Scientist: The target is the YcgL domain-containing protein KDI52_06565 from a Xanthomonadales bacterium, or possibly one domain of it: MICQVYRSDTKEGLYLYLSDNEQIEDLQPELLKLIGKYTHVMELDLNSRSQLAQADIEKVKQSLSENGYYLQFPPDPVKNVLKYT

The starting minibinder is: GGGGEEEREEEQERLFREFKRKFESLRREIREDPTAPKTLRKFMNLLAYFIINFPPGEYRERAARLLRELKREYISRLEEAGDEEAARRVRRAQ

Computed backbone of the complex, before any changes:
């Protein structure tokens, strides 16, 4: 199962995993508004990996199969605020 | 059992070797042309590579140390070149 990974240039720490069968322009308008500007990061073969750093690989595979994408949100906003104070 | 753990270790080692190659290439580019737009894009991609591929553990700690050093050097060179907007973007990156 191959996916394309994009980072949001607008929302720090937000990553989109997109099924290789989908085009990012075809995603729901609400999702595209959330992501904002974006940049392609890498291609990822989920069947060649045993794990991911911040996501459950089986949840990612399931979401790609069911919805065509998976969103990886940044860490807890409270922790991020404390980091900057 | 043990086979799964060994496979994860070998995978992490392979990913770290690739991270190291990207890190070294980018470090040279930062030193040669820190203000180039492609240099900033490569830095953001290296950060993403780190975030996606290194769960808590030895390889994450090693990669994080290299990335912090690179981030520090990149910011310094951007500031020396007067590119304060790029320096701010690099400082905020996560």
């Amino acid at each position: 199962m191959i996916c394309q990974v994009y980072r949001s240039d607008t929302k720090e720490g937000l990553y989109l995993y997109l099924s290789d069968n989908e085009q990012i322009e075809d995603l729901q308008p609400e999702l595209l508004k959330l992501i904002g500007k974006y940049t392609h990061v890498m291609e990822l073969d989920l069947n060649s990996r045993s794990q991911l750093a911040q996501a459950d690989i089986e949840k990612v595979k399931q979401s790609l199969s069911e919805n065509g994408y998976y969103l990886q949100f940044p860490p807890d906003p409270v922790k991020n605020v404390l980091k900057y104070t | 059992g043990g086979g799964g753990e060994e496979e994860r270790e070998e995978e992490q080692e392979r990913l770290f070797r690739e991270f190291k190659r990207k890190f070294e290439s980018l470090r040279r580019e930062i030193r040669e042309d820190p203000t180039a737009p492609k240099t900033l894009r490569k830095f953001m991609n290296l950060l993403a590579y780190f975030i996606i591929n290194f769960p808590p553990g030895e390889y994450r700690e090693r990669a994080a140390r290299l990335l912090r050093e690179l981030k520090r050097e990149y910011i310094s060179r951007l500031e020396e070149a007067g590119d304060e907007e790029a320096a701010r973007r690099v400082r905020r990156a996560q």

Colleague: The structures and the effects on binding are all computational predictions, not experimental measurements.

Scientist: What happens if we swap Glu11 to Phe, in the binder's first helix?

Colleague: The modelled interaction gets much weaker. Glu11 rests against the target's Arg49 and Ser50 and hydrogen-bonds to both the side chain and backbone of Ser50. With Phe, the binder has no reliable placement. An aromatic ring cannot make those bonds, which probably explains the loss.

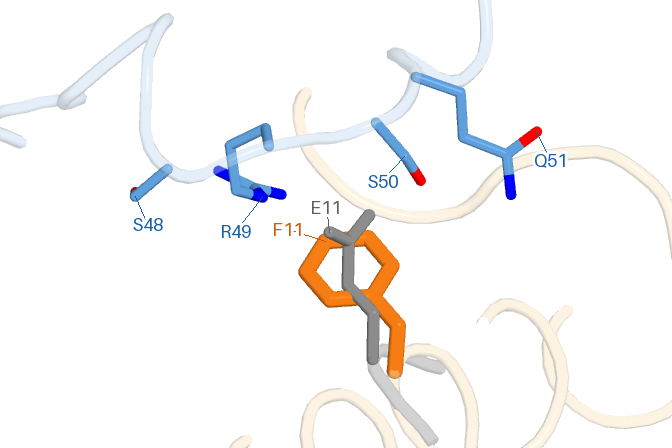
Glu11 to Phe, overlaid on the earlier pose near target Arg49 and Ser50, with the old side chain gray, the new one orange and target residues blue. Throughout, dashed lines are the polar contacts of just the one model drawn; the text goes by what most predictions agree on, which may be fewer bonds.

Scientist: How about Asn53 to Trp in the binder's second helix, with Pro55 to Leu in the following loop?

Colleague: That pair greatly weakens the predicted interaction. Asn53 hydrogen-bonds to the target's Arg49, and Pro55 lies against the target's Ala53. The variant's position is uncertain. Trading a small polar group for a bulky ring could be responsible, as could losing proline's rigidity, but this step cannot separate them.

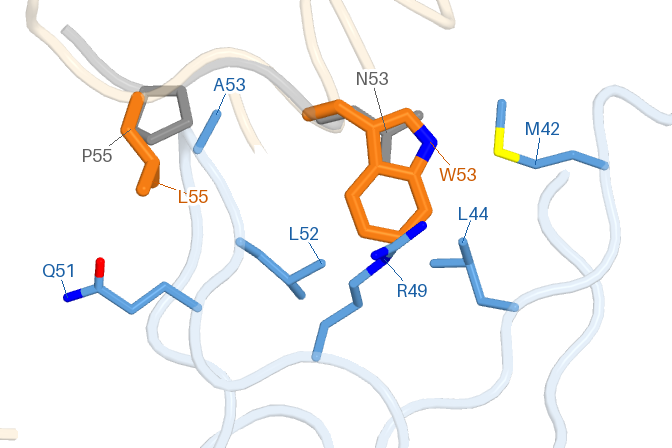
Asn53 to Trp and Pro55 to Leu, with target Arg49, Gln51 and Ala53.

Scientist: And Met44 to Arg, in the second helix?

Colleague: The modelled interaction is about the same. Met44 leans on the target's Arg7. Arginine keeps that contact and forms a salt bridge with the target's Glu12, but also brings a positive charge close to Arg7. Attraction and repulsion may cancel. The starting design remains the baseline.

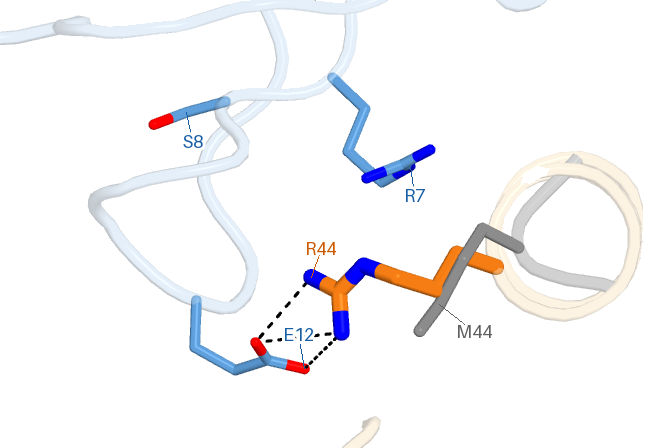
Met44 to Arg, with target Arg7, Ser8 and Glu12.

Scientist: What about Arg41 to Trp together with Ile51 to Gln, both in that helix?

Colleague: Together they make the predicted interaction weaker. Arg41 has no lasting contact with the target, while Ile51 sits against the target's Tyr15. The variant has no dependable pose, so its contacts cannot explain the drop, and neither swap can be blamed individually.

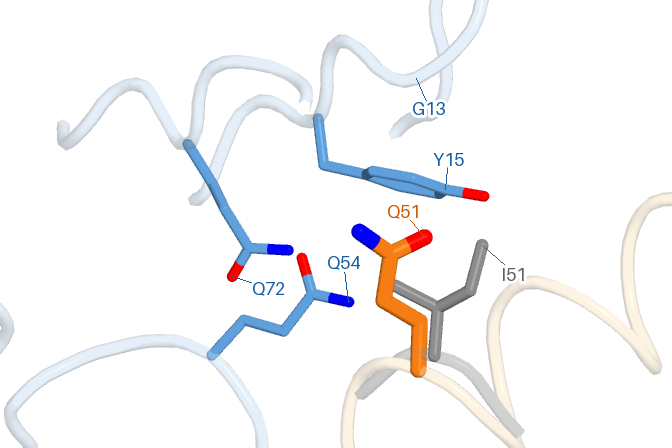
Ile51 to Gln, overlaid on the earlier pose near target Tyr15, Gln54 and Gln72.

Scientist: What does Arg14 to Tyr do in the first helix?

Colleague: It leaves the modelled interaction essentially unchanged. Neither side chain engages the target consistently. Elsewhere the binder's Arg41 comes to touch the target's Thr39, without evident benefit, so the baseline keeps Arg14.

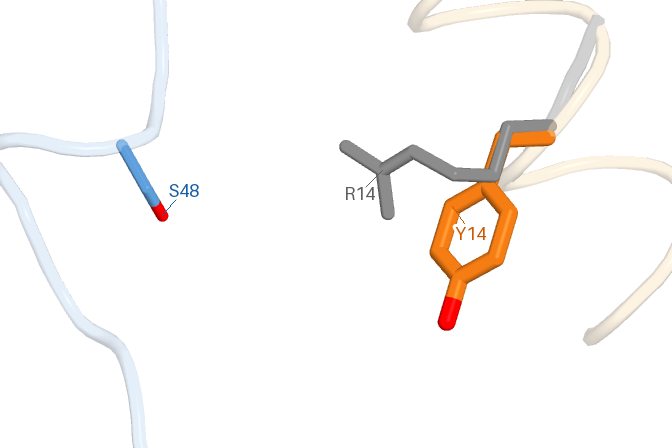
Arg14 to Tyr, with target Ser48.

Scientist: And Asn45 to Met, in the second helix?

Colleague: The predicted interaction becomes far weaker. Asn45 only grazes the target's His40 and Val41, yet with Met the binder no longer settles into a clear position. Such light contact hardly explains the drop. Perhaps the spot needs a short polar group and cannot accommodate a longer, greasy one.

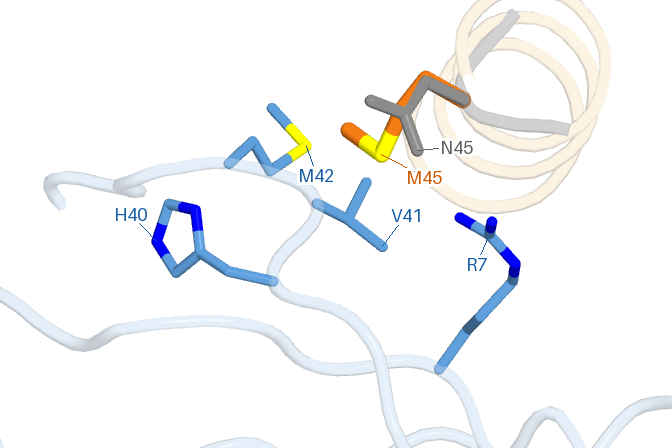
Asn45 to Met, overlaid on the earlier pose near target Arg7, His40 and Val41.

Scientist: Suppose we combine Leu47 to Val in the second helix with Arg92 to Tyr in the fourth?

Colleague: The modelled interaction gets stronger, and both swaps enter the baseline. Binder position 47 has no regular target contact with either residue, and position 92 just brushes the target's Glu12 before and after. The backbone of the binder's Gln94 does gain a hydrogen bond to Glu12. The benefit may be indirect, and it cannot be assigned to either swap alone.

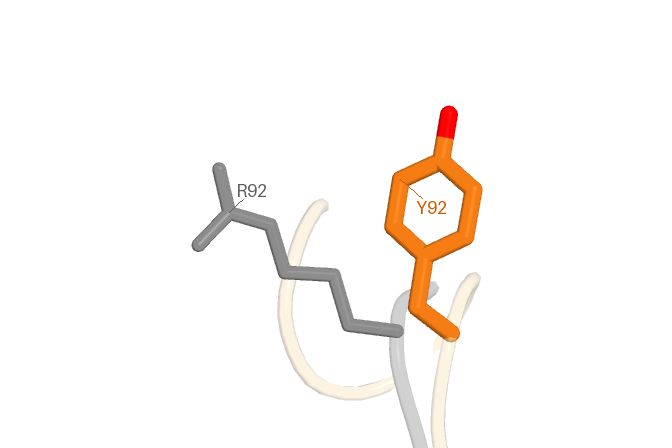
Arg92 to Tyr, with no target residue near enough to be drawn.

Scientist: What comes of Ile51 to Ser on that baseline?

Colleague: A stronger predicted interaction, so Ser51 is carried forward. Like isoleucine, serine touches the target's Tyr15, and now its backbone hydrogen-bonds to the target's Gln54. The binder's Pro55 also gains contact with the target's Gln51, although the binder's Glu11 loses a salt bridge to the target's Arg49. A smaller side chain may let this end of the helix sit more snugly. That would fit the earlier result with the longer Gln, though another swap accompanied it.

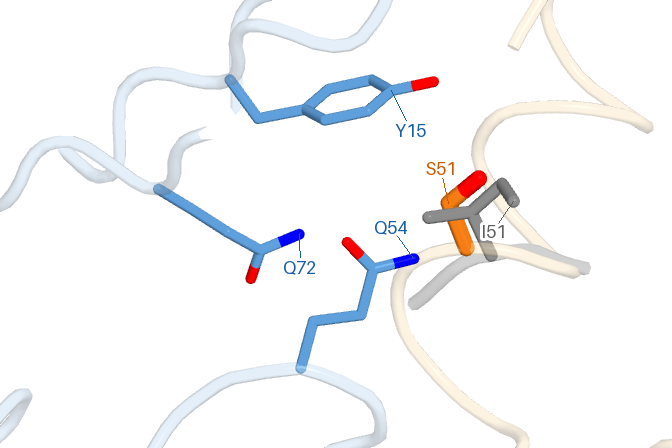
Ile51 to Ser, with target Tyr15, Gln54 and Gln72.

Scientist: How does Leu15 to Asn in the first helix fare alongside Ile52 to Ala in the second?

Colleague: The interaction is much weaker in the model. Leu15 lies along the target's Arg49. Ile52 nestles against the target's Val5 and Met42 and shares a backbone hydrogen bond with the target's Ala53. The variant cannot be placed with confidence. Both swaps remove hydrophobic surface, a likely cause, but their shares are unknown.

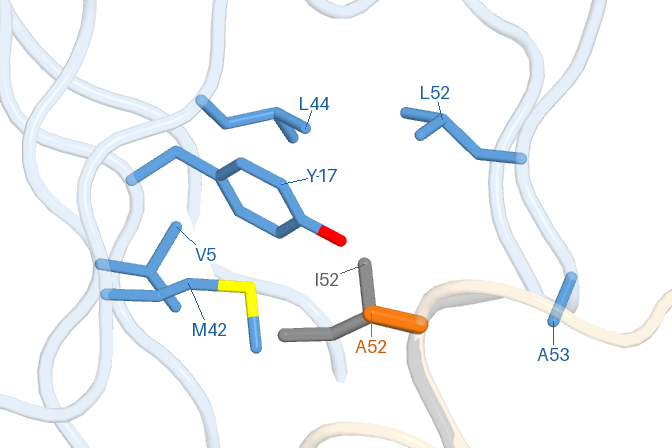
Ile52 to Ala, overlaid on the earlier pose near target Val5, Met42 and Ala53.

Scientist: What about Gln12 to Lys, in the first helix?

Colleague: That weakens the modelled interaction. Both residues only skim the target's Gln51, but the binder's Arg8 loses its packing against that same residue. The added positive charge might push Arg8 aside, although the contacts offer only a thin explanation.

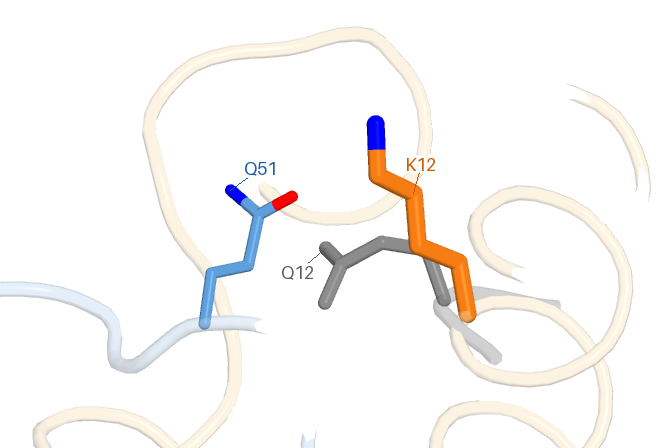
Gln12 to Lys, with target Gln51.

Scientist: And Arg41 to Asn, in the second helix?

Colleague: The predicted interaction gets much stronger, and Asn41 joins the baseline. Where arginine had no stable partner, asparagine hydrogen-bonds to the target's Arg7. The binder's Asn45 also gains a hydrogen bond to the backbone of the target's His40. A short, neutral amide plausibly suits this spot because it accepts a bond from Arg7 without bringing a like charge. The Trp tried here earlier also removed the charge, but is bulky and lacks that acceptor.

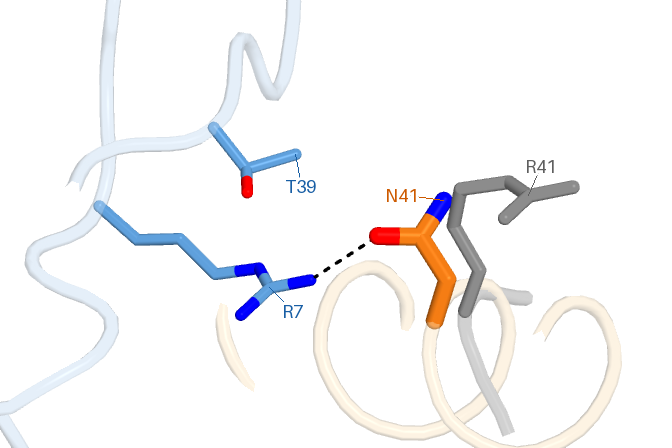
Arg41 to Asn, with target Arg7 and Thr39.

Scientist: With Asn41 in place, what does Met44 to Arg do?

Colleague: It makes no real difference to the modelled interaction. Arginine keeps methionine's contact with the target's Arg7, touches the target's Asp9 and hydrogen-bonds to its backbone, and forms a salt bridge with the target's Glu12. It still puts like charges together at Arg7, which may offset those gains. Met44 stays.

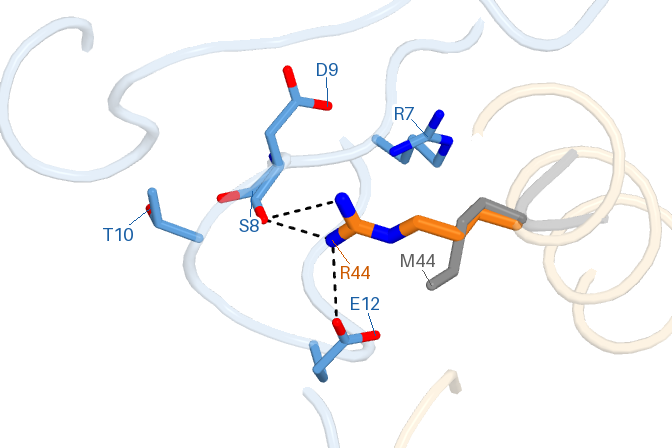
Met44 to Arg, with target Arg7, Asp9 and Glu12.

Scientist: How about Glu7 to Arg, in the binder's first helix?

Colleague: The predicted interaction holds about steady. Neither residue makes a persistent target contact, which is probably why even a charge reversal matters so little. The baseline keeps Glu7.

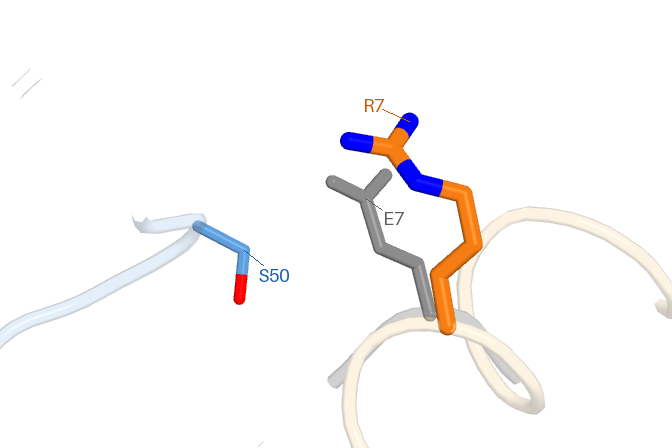
Glu7 to Arg, with target Ser50.

Scientist: And Arg8 to Glu in that helix, with Pro56 to Trp in the loop after the second?

Colleague: The modelled interaction weakens sharply. In the baseline, Arg8 is in faint contact with the target's Ser50 and Gln51, and Pro56 with the target's Ala53. Now Glu8 hydrogen-bonds to the side chain and backbone of Ser50, and Trp56 to Gln51. However, the binder's Glu11 loses its own bonds to Ser50 and its packing against the target's Arg49. Glu8 may be taking over Glu11's partner in a less favorable arrangement, though Trp56 could also contribute. New hydrogen bonds need not help when established ones disappear.

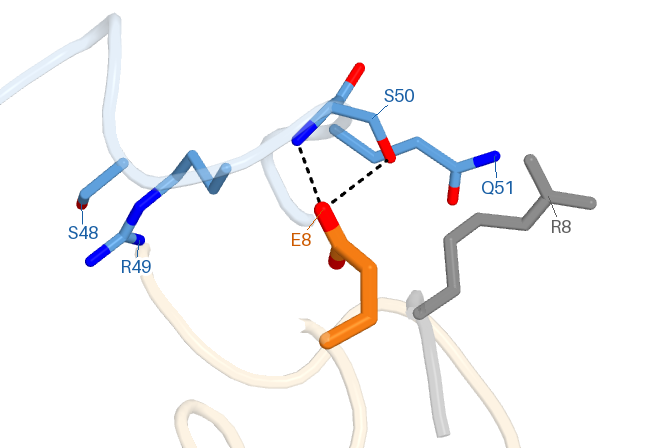
Arg8 to Glu, with target Arg49, Ser50 and Gln51.

Scientist: What if Met44 to Arg comes with Tyr49 to Phe, also in the second helix?

Colleague: The predicted interaction is about level, and neither swap is kept. Arg44 reaches the target's Asp9 and Glu12 as before, while staying close to the positive charge of the target's Arg7. Phe49 rests on the target's Met42 just as Tyr49 does, suggesting that the hydroxyl adds little to this contact.

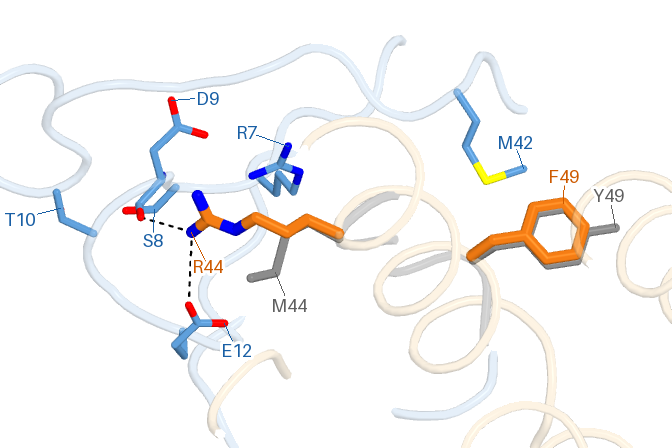
Met44 to Arg and Tyr49 to Phe, with target Arg7, Asp9, Glu12 and Met42.

Scientist: What happens with Ala48 to Arg, in the same helix?

Colleague: A far weaker interaction is predicted. Ala48 fits against the target's Tyr15 and Val41, and with arginine no trustworthy pose emerges. A long, charged side chain probably has no room on a largely nonpolar patch that a methyl group already reaches.

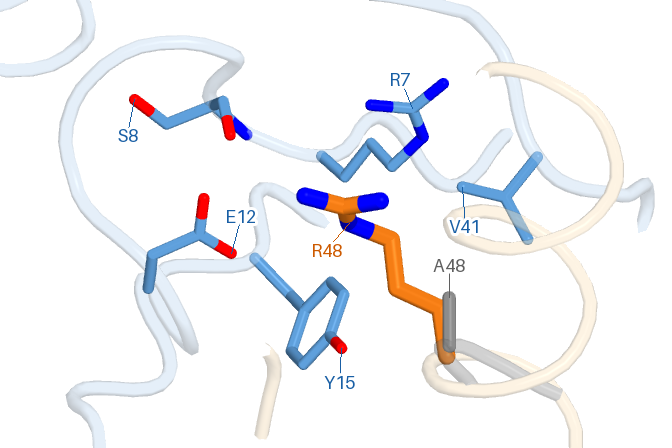
Ala48 to Arg, overlaid on the earlier pose near target Arg7, Tyr15 and Val41.

Scientist: And Arg91 to Leu, in the fourth helix?

Colleague: The modelled interaction barely moves. Neither side chain stays in contact with the target, so the swap probably has little to act on, and Arg91 remains.

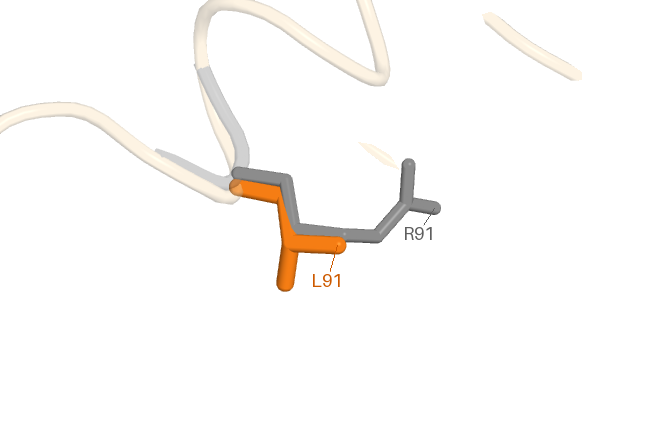
Arg91 to Leu, with no target residue close enough to be shown.

Scientist: Which design comes out best overall?

Colleague: The one carrying Arg41 to Asn, Leu47 to Val, Ile51 to Ser and Arg92 to Tyr. Its predicted interaction is far stronger than the starting design's, and its interface is modelled with confidence. Its sequence is: GGGGEEEREEEQERLFREFKRKFESLRREIREDPTAPKTLNKFMNLVAYFSINFPPGEYRERAARLLRELKREYISRLEEAGDEEAARRVRYAQ

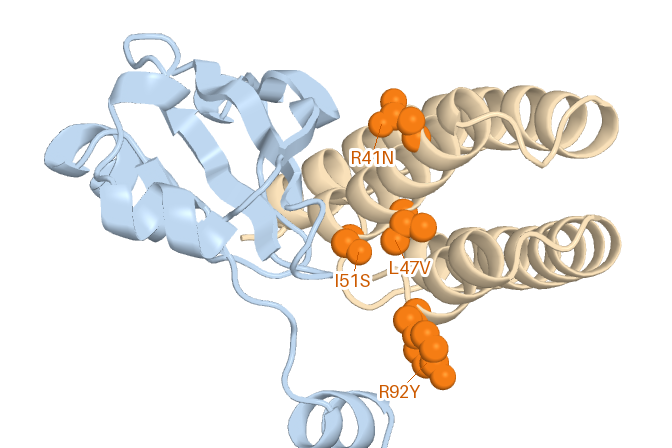
The final complex, with the target pale blue, the binder pale orange and the side chains that differ from the start as orange spheres.

Scientist: So what does this target want from a binder?

Colleague: The predictions favor a closely fitting second helix. Short, neutral amides at binder positions 41 and 45 hydrogen-bond to the target's Arg7, with Asn45 also reaching the backbone of the target's His40. Small residues, Ala48 and Ser51, suit the target's Tyr15. Hydrophobic Ile52 covers the target's Val5 and Met42, and an aromatic ring at binder position 49 also meets Met42. Position 44 accepts Met or Arg.

Around the target's Arg49 and Ser50, the models favor keeping the binder's Glu11 for its hydrogen bonds, with Leu15 packing and Asn53 bonding to Arg49. The binder's Pro55 rests on the target's Gln51 and Ala53, and its terminal Gln94 engages the target's Glu12, Gly13 and Tyr15. Leu15, Ile52, Asn53 and Pro55 were changed only in pairs, so their individual importance is less certain.

The predictions argue against an aromatic ring at binder position 11, lysine at 12, a long hydrophobic chain at 45, a large charged residue at 48, and probably anything that competes with Glu11 for the target's Ser50. The swaps at binder positions 7, 14 and 91, which lack steady target contacts, make little predicted difference.